The target is a (2Fe-2S) ferredoxin domain-containing protein from a Candidatus Woesearchaeota archaeon.

Target sequence: MQQISTKPLKHILVCTNERPHGKECCSNVQGYEIFRELKDWVKANGLASSVWVTRTGCLGFCNNVGATVVIYPGQLWLREVKKDEIEKIKSLVLESVKQTL

Starting antibody Fv, numbered sequentially along each chain: VH: EVQLQQSGAELVKPGASVKLSCTSSGFTSTDYIIQWVKQRPEEGLEWIGRIDSKNGIIKYDPKFQGKATITVDTSSNTAYLQLNSLTSEDTALYYCTRQDYYRLLRMKYWGQGTLVTVSA VL: DIQMTQSPASLSASVGETVTITCRASGNIRDFLSWFQQKQGKSPQLLVYSASNLEDGVPSRFSGSGSGTQYSLKINSLQPEDFGTYYCQHMYNGTSTFGGGTKLEIK

Modelled complex:
């Protein structure tokens, strides 16, 4: 195995976990839509080299209210994230990136 | 529709101070960054510094530390550049540029520039 | 303290040619670099932001590329209106610096 030397300034992890038969999962609460919008926003603003957005399986907080999102570094764990809160996440990420500029 | 309007040309004596203004109009965003840029006649662009209107944080190029003071009045959407202890090396065109707080490095909007002439 | 070295300082080319302008940073600037065009007597105009994103309304013959410490602006099929001075600017690690500029003259 080889170590990757390229690293992001920020890494956004978005749970998009799927489970069968109506069990609580982030896919039931728009996890993929949140992931897609954040990923597209990062690309549209030229941030893709410094801000990575990754979809994940269960992060341990799946529920029927909203998605789980984690932001590294700083280990900001957000649960129950709804689609209309995406602008708040964008703002948090931009403020964090600006602090390293 | 949107514009940055800078204050008029200044003719000043060495040792004086001058305060330049840059007023935003037509913008819908209230969170922005204003940067100031110097250009001496027939020379390149020099970054002076910037101010974040949301949190008030100011950053300067080290060679303008003590020479320049950047402020903003958010109620009038006007940024200011004060230049102290003027010398002939301060004779230049001074630009302001604005970017949306949420769009890093997208300095789309520029003022028309203010000419400062320092003459004995 | 990141310094920018822009080259060449001046450039002459014919209409229809392809030209490339480069900026080298003394340290990694993570694509926090923009390109500007300035025509004589006018304010600078943004061409490219974040290394490779073309600003709205800028002709597609302009393109930005690069990463890390080395960045380029490419102008394909040069037009008479492209003469002027070009600058890069980084905005990383606390401060900002413009490149020294490239004066482009059309033959």
């Amino acid at each position: 195995m080889q170590q990757i030397s390229t690293k992001p300034l920020k890494h956004i992890l978005v749970c998009t976990n799927e489970r069968p038969h109506g069990k609580e999962c982030c896919s039931n609460v728009q996890g993929y839509e949140i992931f897609r919008e954040l990923k597209d926003w990062v690309k549209a603003n030229g941030l893709a080299s410094s801000v990575w957005v990754t979809r994940t399986g269960c992060l341990g907080f799946c529920n029927n209210v909203g998605a789980t999102v984690v932001i590294y570094p700083g280990q900001l764990w957000l649960r129950e994230v709804k689609k209309d809160e995406i602008e708040k996440i964008k703002s948090l990420v931009l403020e964090s990136v600006k602090q390293t500029l | 529709e949107v514009q940055l309007q800078q204050s008029g040309a200044e003719l000043v004596k060495p040792g004086a101070s001058v305060k330049l203004s840059c007023t935003s109009s037509g913008f819908t965003s209230t969170d922005y960054i204003i940067q100031w840029v110097k250009q001496r006649p027939e020379e390149g662009l020099e970054w002076i510094g910037r101010i974040d209107s949301k949190n008030g944080i100011i950053k300067y190029d080290p060679k303008f530390q003590g020479k320049a003071t950047i402020t903003v009045d958010t109620s009038s959407n006007t940024a200011y550049l004060q230049l102290n202890s003027l010398t002939s090396e301060d004779t230049a065109l001074y630009y302001c540029t604005r970017q949306d707080y949420y769009r890093l490095l997208r300095m789309k909007y520029w003022g028309q520039g203010t000419l400062v002439t320092v003459s004995a | 303290d990141i310094q920018m070295t822009q080259s060449p300082a001046s450039l002459s080319a014919s209409v229809g040619e392809t030209v490339t302008i480069t900026c080298r940073a003394s340290g990694n600037i993570r694509d926090f670099l923009s390109w500007f065009q300035q025509k004589q007597g006018k304010s600078p105009q943004l061409l490219v932001y974040s290394a490779s994103n073309l600003e709205d309304g800028v002709p597609s013959r302009f393109s930005g590329s690069g990463s890390g410490t080395q960045y380029s602006l490419k102008i394909n099929s040069l037009q008479p209106e492209d003469f002027g001075t070009y600058y890069c600017q980084h905005m990383y690690n606390g401060t900002s610096t413009f490149g020294g500029g490239t004066k482009l003259e059309i033959k």

Every structure and change in binding described here is a prediction, and none has been measured.

What happens when VH Arg103, which only grazes target Asn45 from CDR-H3, is shortened by p.Arg103Thr? The mutant ranks about level with the starting design, which remains the reference. Threonine makes no lasting contact with the target, so the arginine's length and charge probably contribute little.

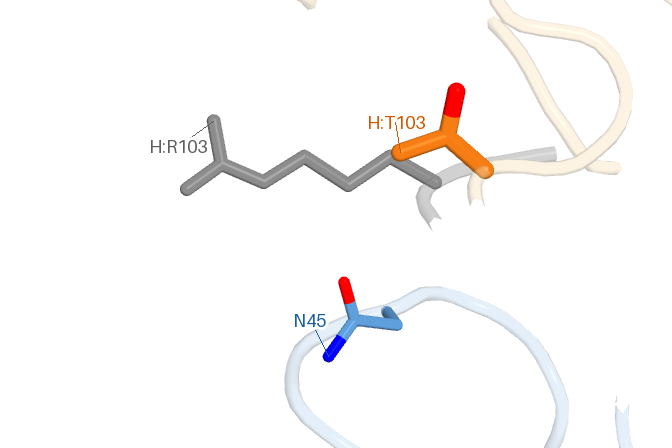
VH p.Arg103Thr is shown near target Asn45, with the old side chain gray, the new one orange and the target blue. In every panel, a dashed line is a polar contact in that particular model; only those that persist from model to model count as bonds in the text.

VH Tyr101, also in CDR-H3, hydrogen-bonds to target Glu95 and lies against Glu95 and Lys98. What does removing its side chain with p.Tyr101Gly do? The mutation is predicted to be harmless, and the reference stands. Glycine just brushes target Leu94, but VH Asp31 gains a salt bridge to target Lys98 and VH Arg50 settles against target Leu101. These gains may offset the missing ring.

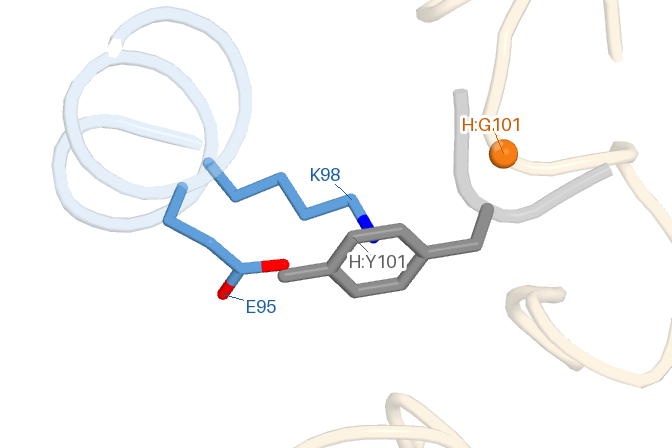
VH p.Tyr101Gly is shown with target Glu95 and Lys98.

Its neighbor, VH Tyr102, rests on Leu94 in a target helix. How does a larger ring, p.Tyr102Trp, fare? This mutant ranks better and becomes the reference. Tryptophan stays on Leu94, and its broader face probably covers that hydrophobic side chain more fully. Nearby, VH Tyr101 gains a hydrogen bond to the backbone of target Ser91, while target Glu95 loses its packing with that tyrosine and its salt bridge to VH Lys54.

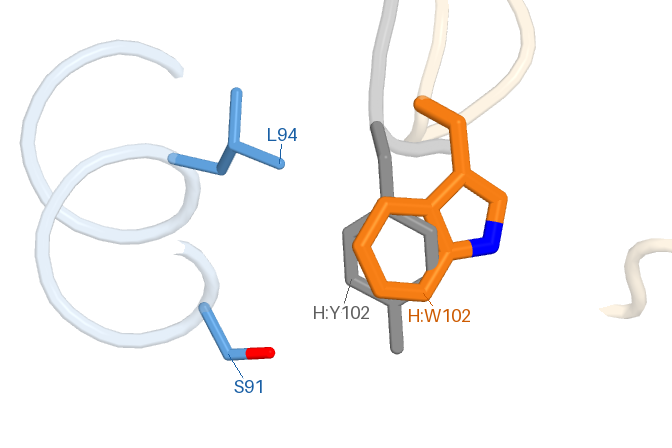
VH p.Tyr102Trp is shown with target Ser91 and Leu94.

Further along CDR-H3, VH Leu105 leans on Leu101, the target's last residue. What follows from p.Leu105Pro? Predicted binding is far weaker, and the mutation is dropped. The complex cannot be modelled with confidence, so there are no new contacts to interpret. Proline restricts the backbone and lacks an amide hydrogen, and it may distort the loop.

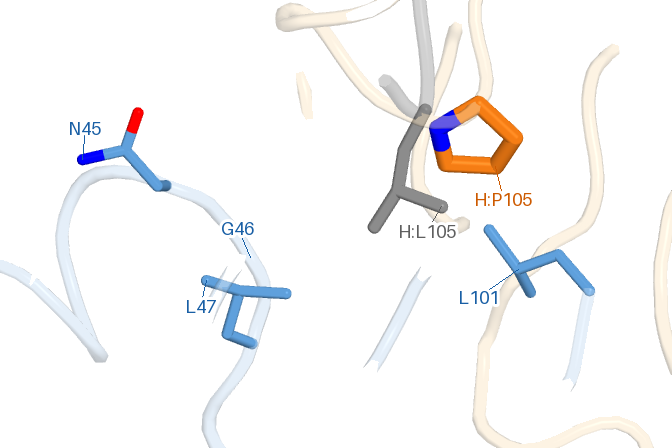
VH p.Leu105Pro is shown with target Asn45, Gly46, Leu47 and Leu101.

And if that same VH leucine, lying against target Leu101, becomes its isomer through p.Leu105Ile? The ranking hardly moves, so leucine stays. Isoleucine sits against target Gly46 instead. The position seems to accept either aliphatic shape, which supports the idea that proline's difficulty lies in the backbone.

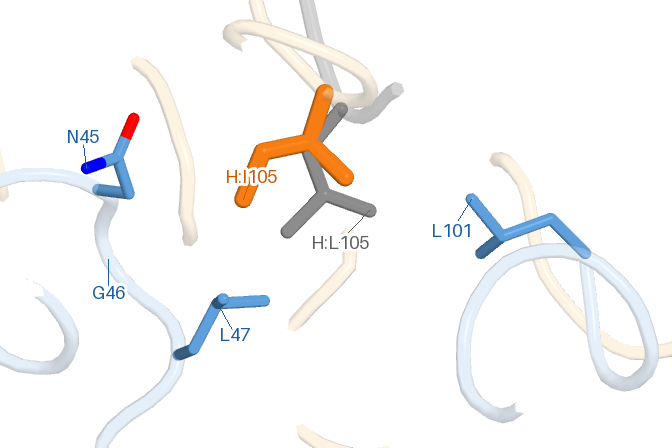
VH p.Leu105Ile is shown with target Asn45, Gly46, Leu47 and Leu101.

Back at VH Arg103, with its glancing contact to target Asn45, what does the hydrophobic p.Arg103Leu bring? It is computed to be neutral and is not kept. Leucine also only skims Asn45, although VL Tyr49 picks up a hydrogen bond to the backbone of target Ala44. With charged, polar and hydrophobic residues ranking alike, this position appears peripheral.

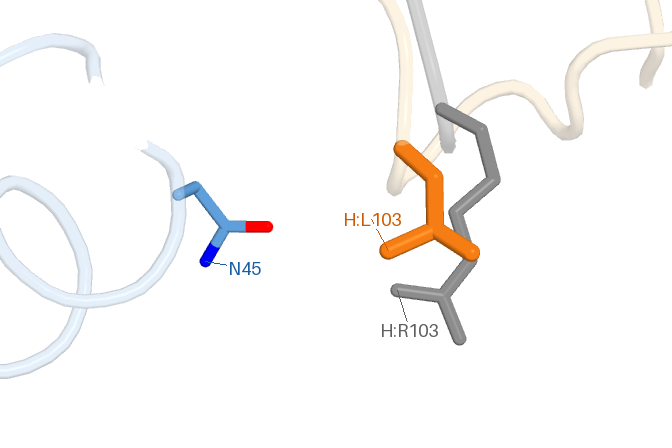
VH p.Arg103Leu is shown with target Asn45.

VL Tyr49 is a framework residue that, in the reference, lightly touches target Ala44 and Asn45 at the end of a helix. What comes of deleting its hydroxyl with p.Tyr49Phe? The mutation is predicted to stabilize the complex and joins VH Trp102 in the reference. Phenylalanine makes firmer contact with Asn45. The ring can plausibly sit closer without a hydroxyl that needs water or a hydrogen-bond partner.

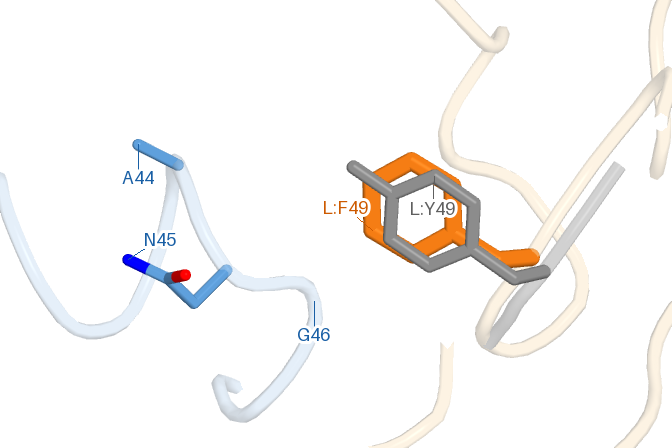
VL p.Tyr49Phe is shown with target Ala44, Asn45 and Gly46.

In CDR-H1, VH Ile33 lies against target Lys98. How does p.Ile33Lys compare? It ranks worse, and isoleucine is retained. The new lysine makes only faint contact with target Lys98 and Leu101, though VH Leu104 gains packing against Leu101. The likely cost is trading a hydrophobic support for a positive charge beside another positive charge.

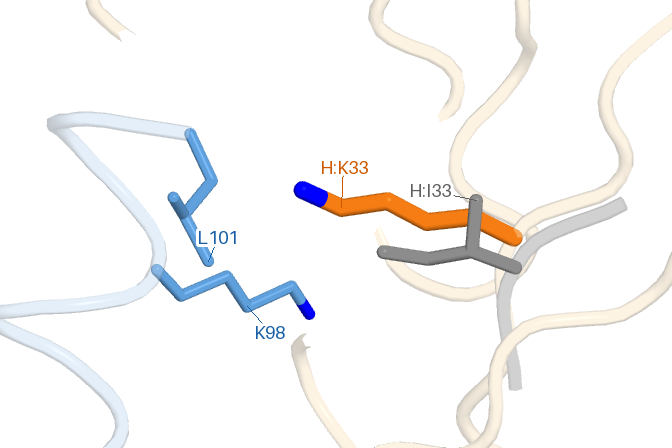
VH p.Ile33Lys is shown with target Lys98 and Leu101.

In the current reference, VH Tyr101 hydrogen-bonds to the backbone of target Ser91 and touches target Leu94. What is the effect of p.Tyr101Phe? Predicted binding is stronger, and the mutation is carried forward. Phenylalanine lies along the target helix, against Ser91, Leu94, Glu95 and Lys98. VH Trp102 also gains contact with target Ser91, and VH Leu104 with target Leu101. Giving up the hydrogen bond may free the ring and its loop to fit more closely. Since glycine matched tyrosine in the starting design, the tyrosine may never have been ideally seated.

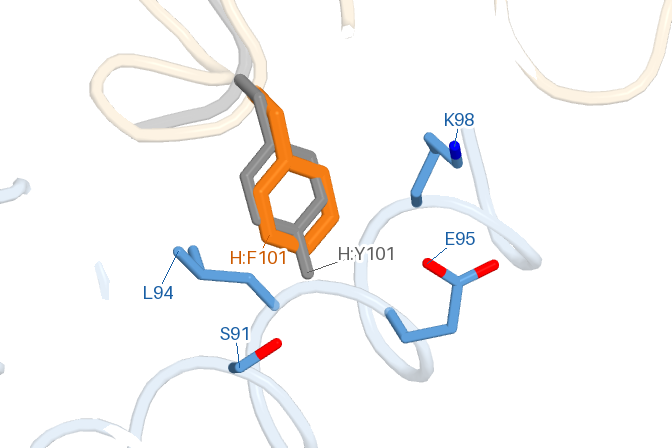
VH p.Tyr101Phe is shown with target Ser91, Leu94, Glu95 and Lys98.

VL Asn53, in CDR-L2, hydrogen-bonds to the backbone of target Lys43. What does a negative charge, p.Asn53Asp, do here? The change is computed to be unfavorable and is set aside. Aspartate loses that bond and only brushes target Lys43 and Gly46, while VL Arg30 loses its backbone hydrogen bond to target Ser49. Asparagine probably donates to a backbone carbonyl, which aspartate cannot do, however appealing a nearby lysine looks.

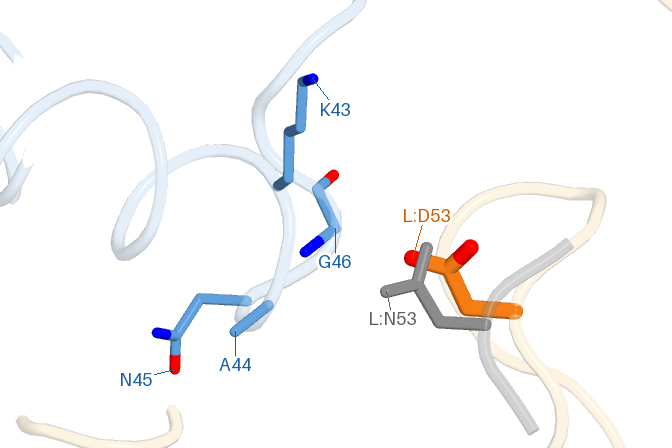
VL p.Asn53Asp is shown with target Lys43, Ala44, Asn45 and Gly46.

In CDR-H2, VH Asn55 just reaches target Lys98. Does p.Asn55Ile change anything? Predicted binding is essentially the same, and the reference holds. Isoleucine finds no stable partner on the target, so its hydrophobic surface presumably goes unused.

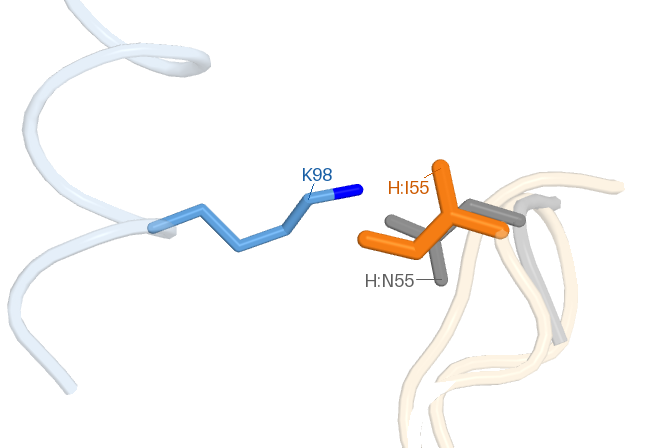
VH p.Asn55Ile is shown with target Lys98.

VL Asp31, in CDR-L1, sits against Ser49 in a target loop. What if p.Asp31Arg reverses its charge? The mutant ranks alongside the reference and is not adopted. Arginine keeps only a slight contact with Ser49, which suggests that neither the charge nor close packing matters much here.

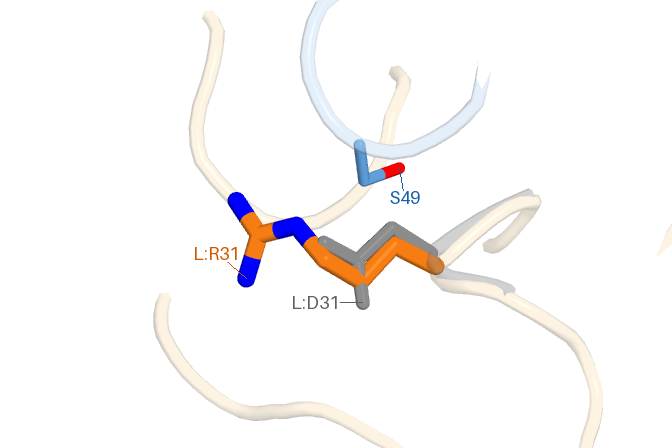
VL p.Asp31Arg is shown with target Ser49.

VL Gly94, in CDR-L3, forms a backbone-to-backbone hydrogen bond with target Leu101. What happens when p.Gly94Lys adds a long side chain? The mutation is predicted to be harmless but brings no gain, so glycine stays. The same bond persists, probably because it relies only on main-chain atoms.

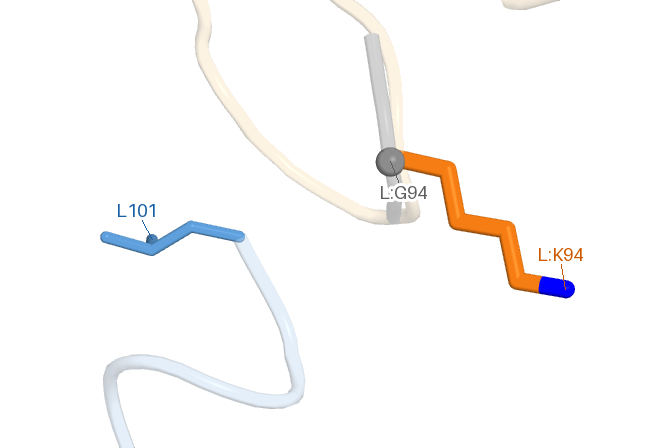
VL p.Gly94Lys is shown with target Leu101.

VH Lys59, in CDR-H2, has no consistent contact with the target. How does p.Lys59His rank? It comes out about even, leaving the reference unchanged. Histidine does not engage the target either, so the position seems to lie outside the working interface.

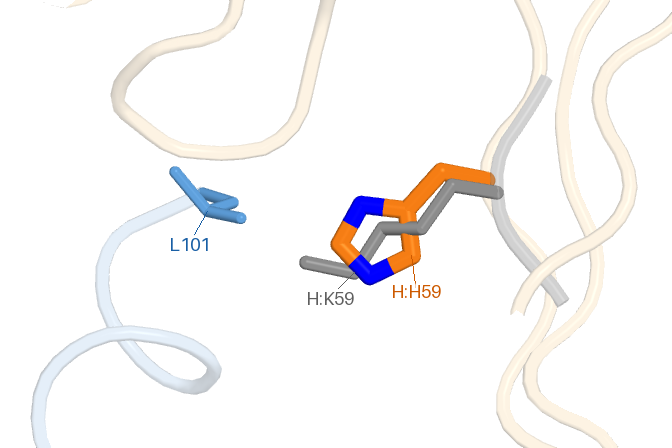
VH p.Lys59His is shown with target Leu101.

VH Leu104, in CDR-H3, nestles among target Leu94, Val97, Lys98 and Leu101. What does the aromatic p.Leu104Phe make of this site? It is predicted to destabilize the complex, and leucine is kept. Phenylalanine touches the same residues, so the contacts alone do not explain the loss. A rigid, bulkier ring may fit the space less well.

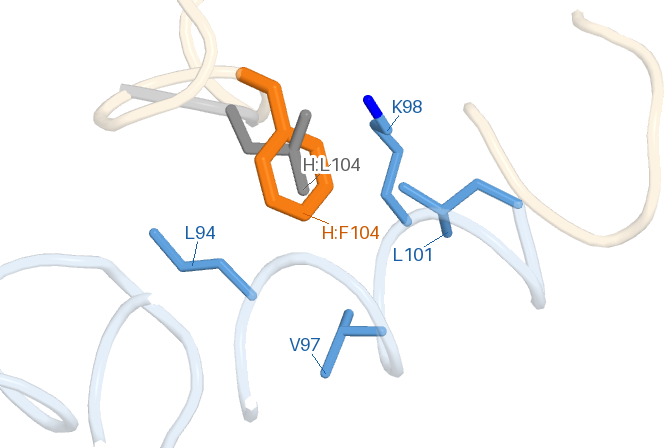
VH p.Leu104Phe is shown with target Leu94, Val97, Lys98 and Leu101.

The best design overall carries VH p.Tyr101Phe, VH p.Tyr102Trp and VL p.Tyr49Phe. It ranks far better than the start, and its interface is predicted with confidence.

Final sequence: VH: EVQLQQSGAELVKPGASVKLSCTSSGFTSTDYIIQWVKQRPEEGLEWIGRIDSKNGIIKYDPKFQGKATITVDTSSNTAYLQLNSLTSEDTALYYCTRQDFWRLLRMKYWGQGTLVTVSA VL: DIQMTQSPASLSASVGETVTITCRASGNIRDFLSWFQQKQGKSPQLLVFSASNLEDGVPSRFSGSGSGTQYSLKINSLQPEDFGTYYCQHMYNGTSTFGGGTKLEIK

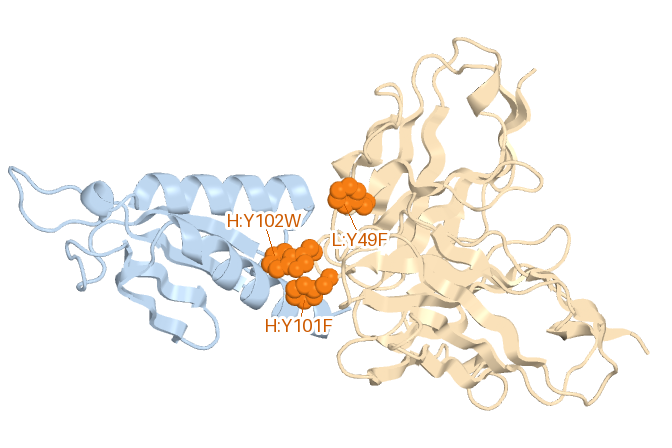
The whole final complex is shown with the target pale blue, the binder pale orange and the side chains that differ from the start as orange spheres.

What, then, does this target want from a binder? The predictions favor hydrophobic cover for its C-terminal helix and tail, especially Leu94, Val97 and Leu101. CDR-H3 supplies phenylalanine at VH 101, tryptophan at VH 102, leucine at VH 104, and leucine or isoleucine at VH 105. Target Lys98 is met by hydrophobic VH Ile33 and by salt bridges from VH Asp31 and Asp52, although those aspartates were never varied.

On the light chain, the predictions favor phenylalanine at VL 49 against target Asn45, and a hydrogen-bond donor at VL 53 for the backbone of target Lys43. VL Arg30 and Phe32, also untested, cover target Leu9, while CDR-L3 bonds to the target's tail through its backbone.

The substitutions tried at VH 55, 59 and 103 and at VL 31 and 94 make little predicted difference. The ones to avoid are lysine at VH 33, phenylalanine at VH 104, aspartate at VL 53 and, above all, proline at VH 105.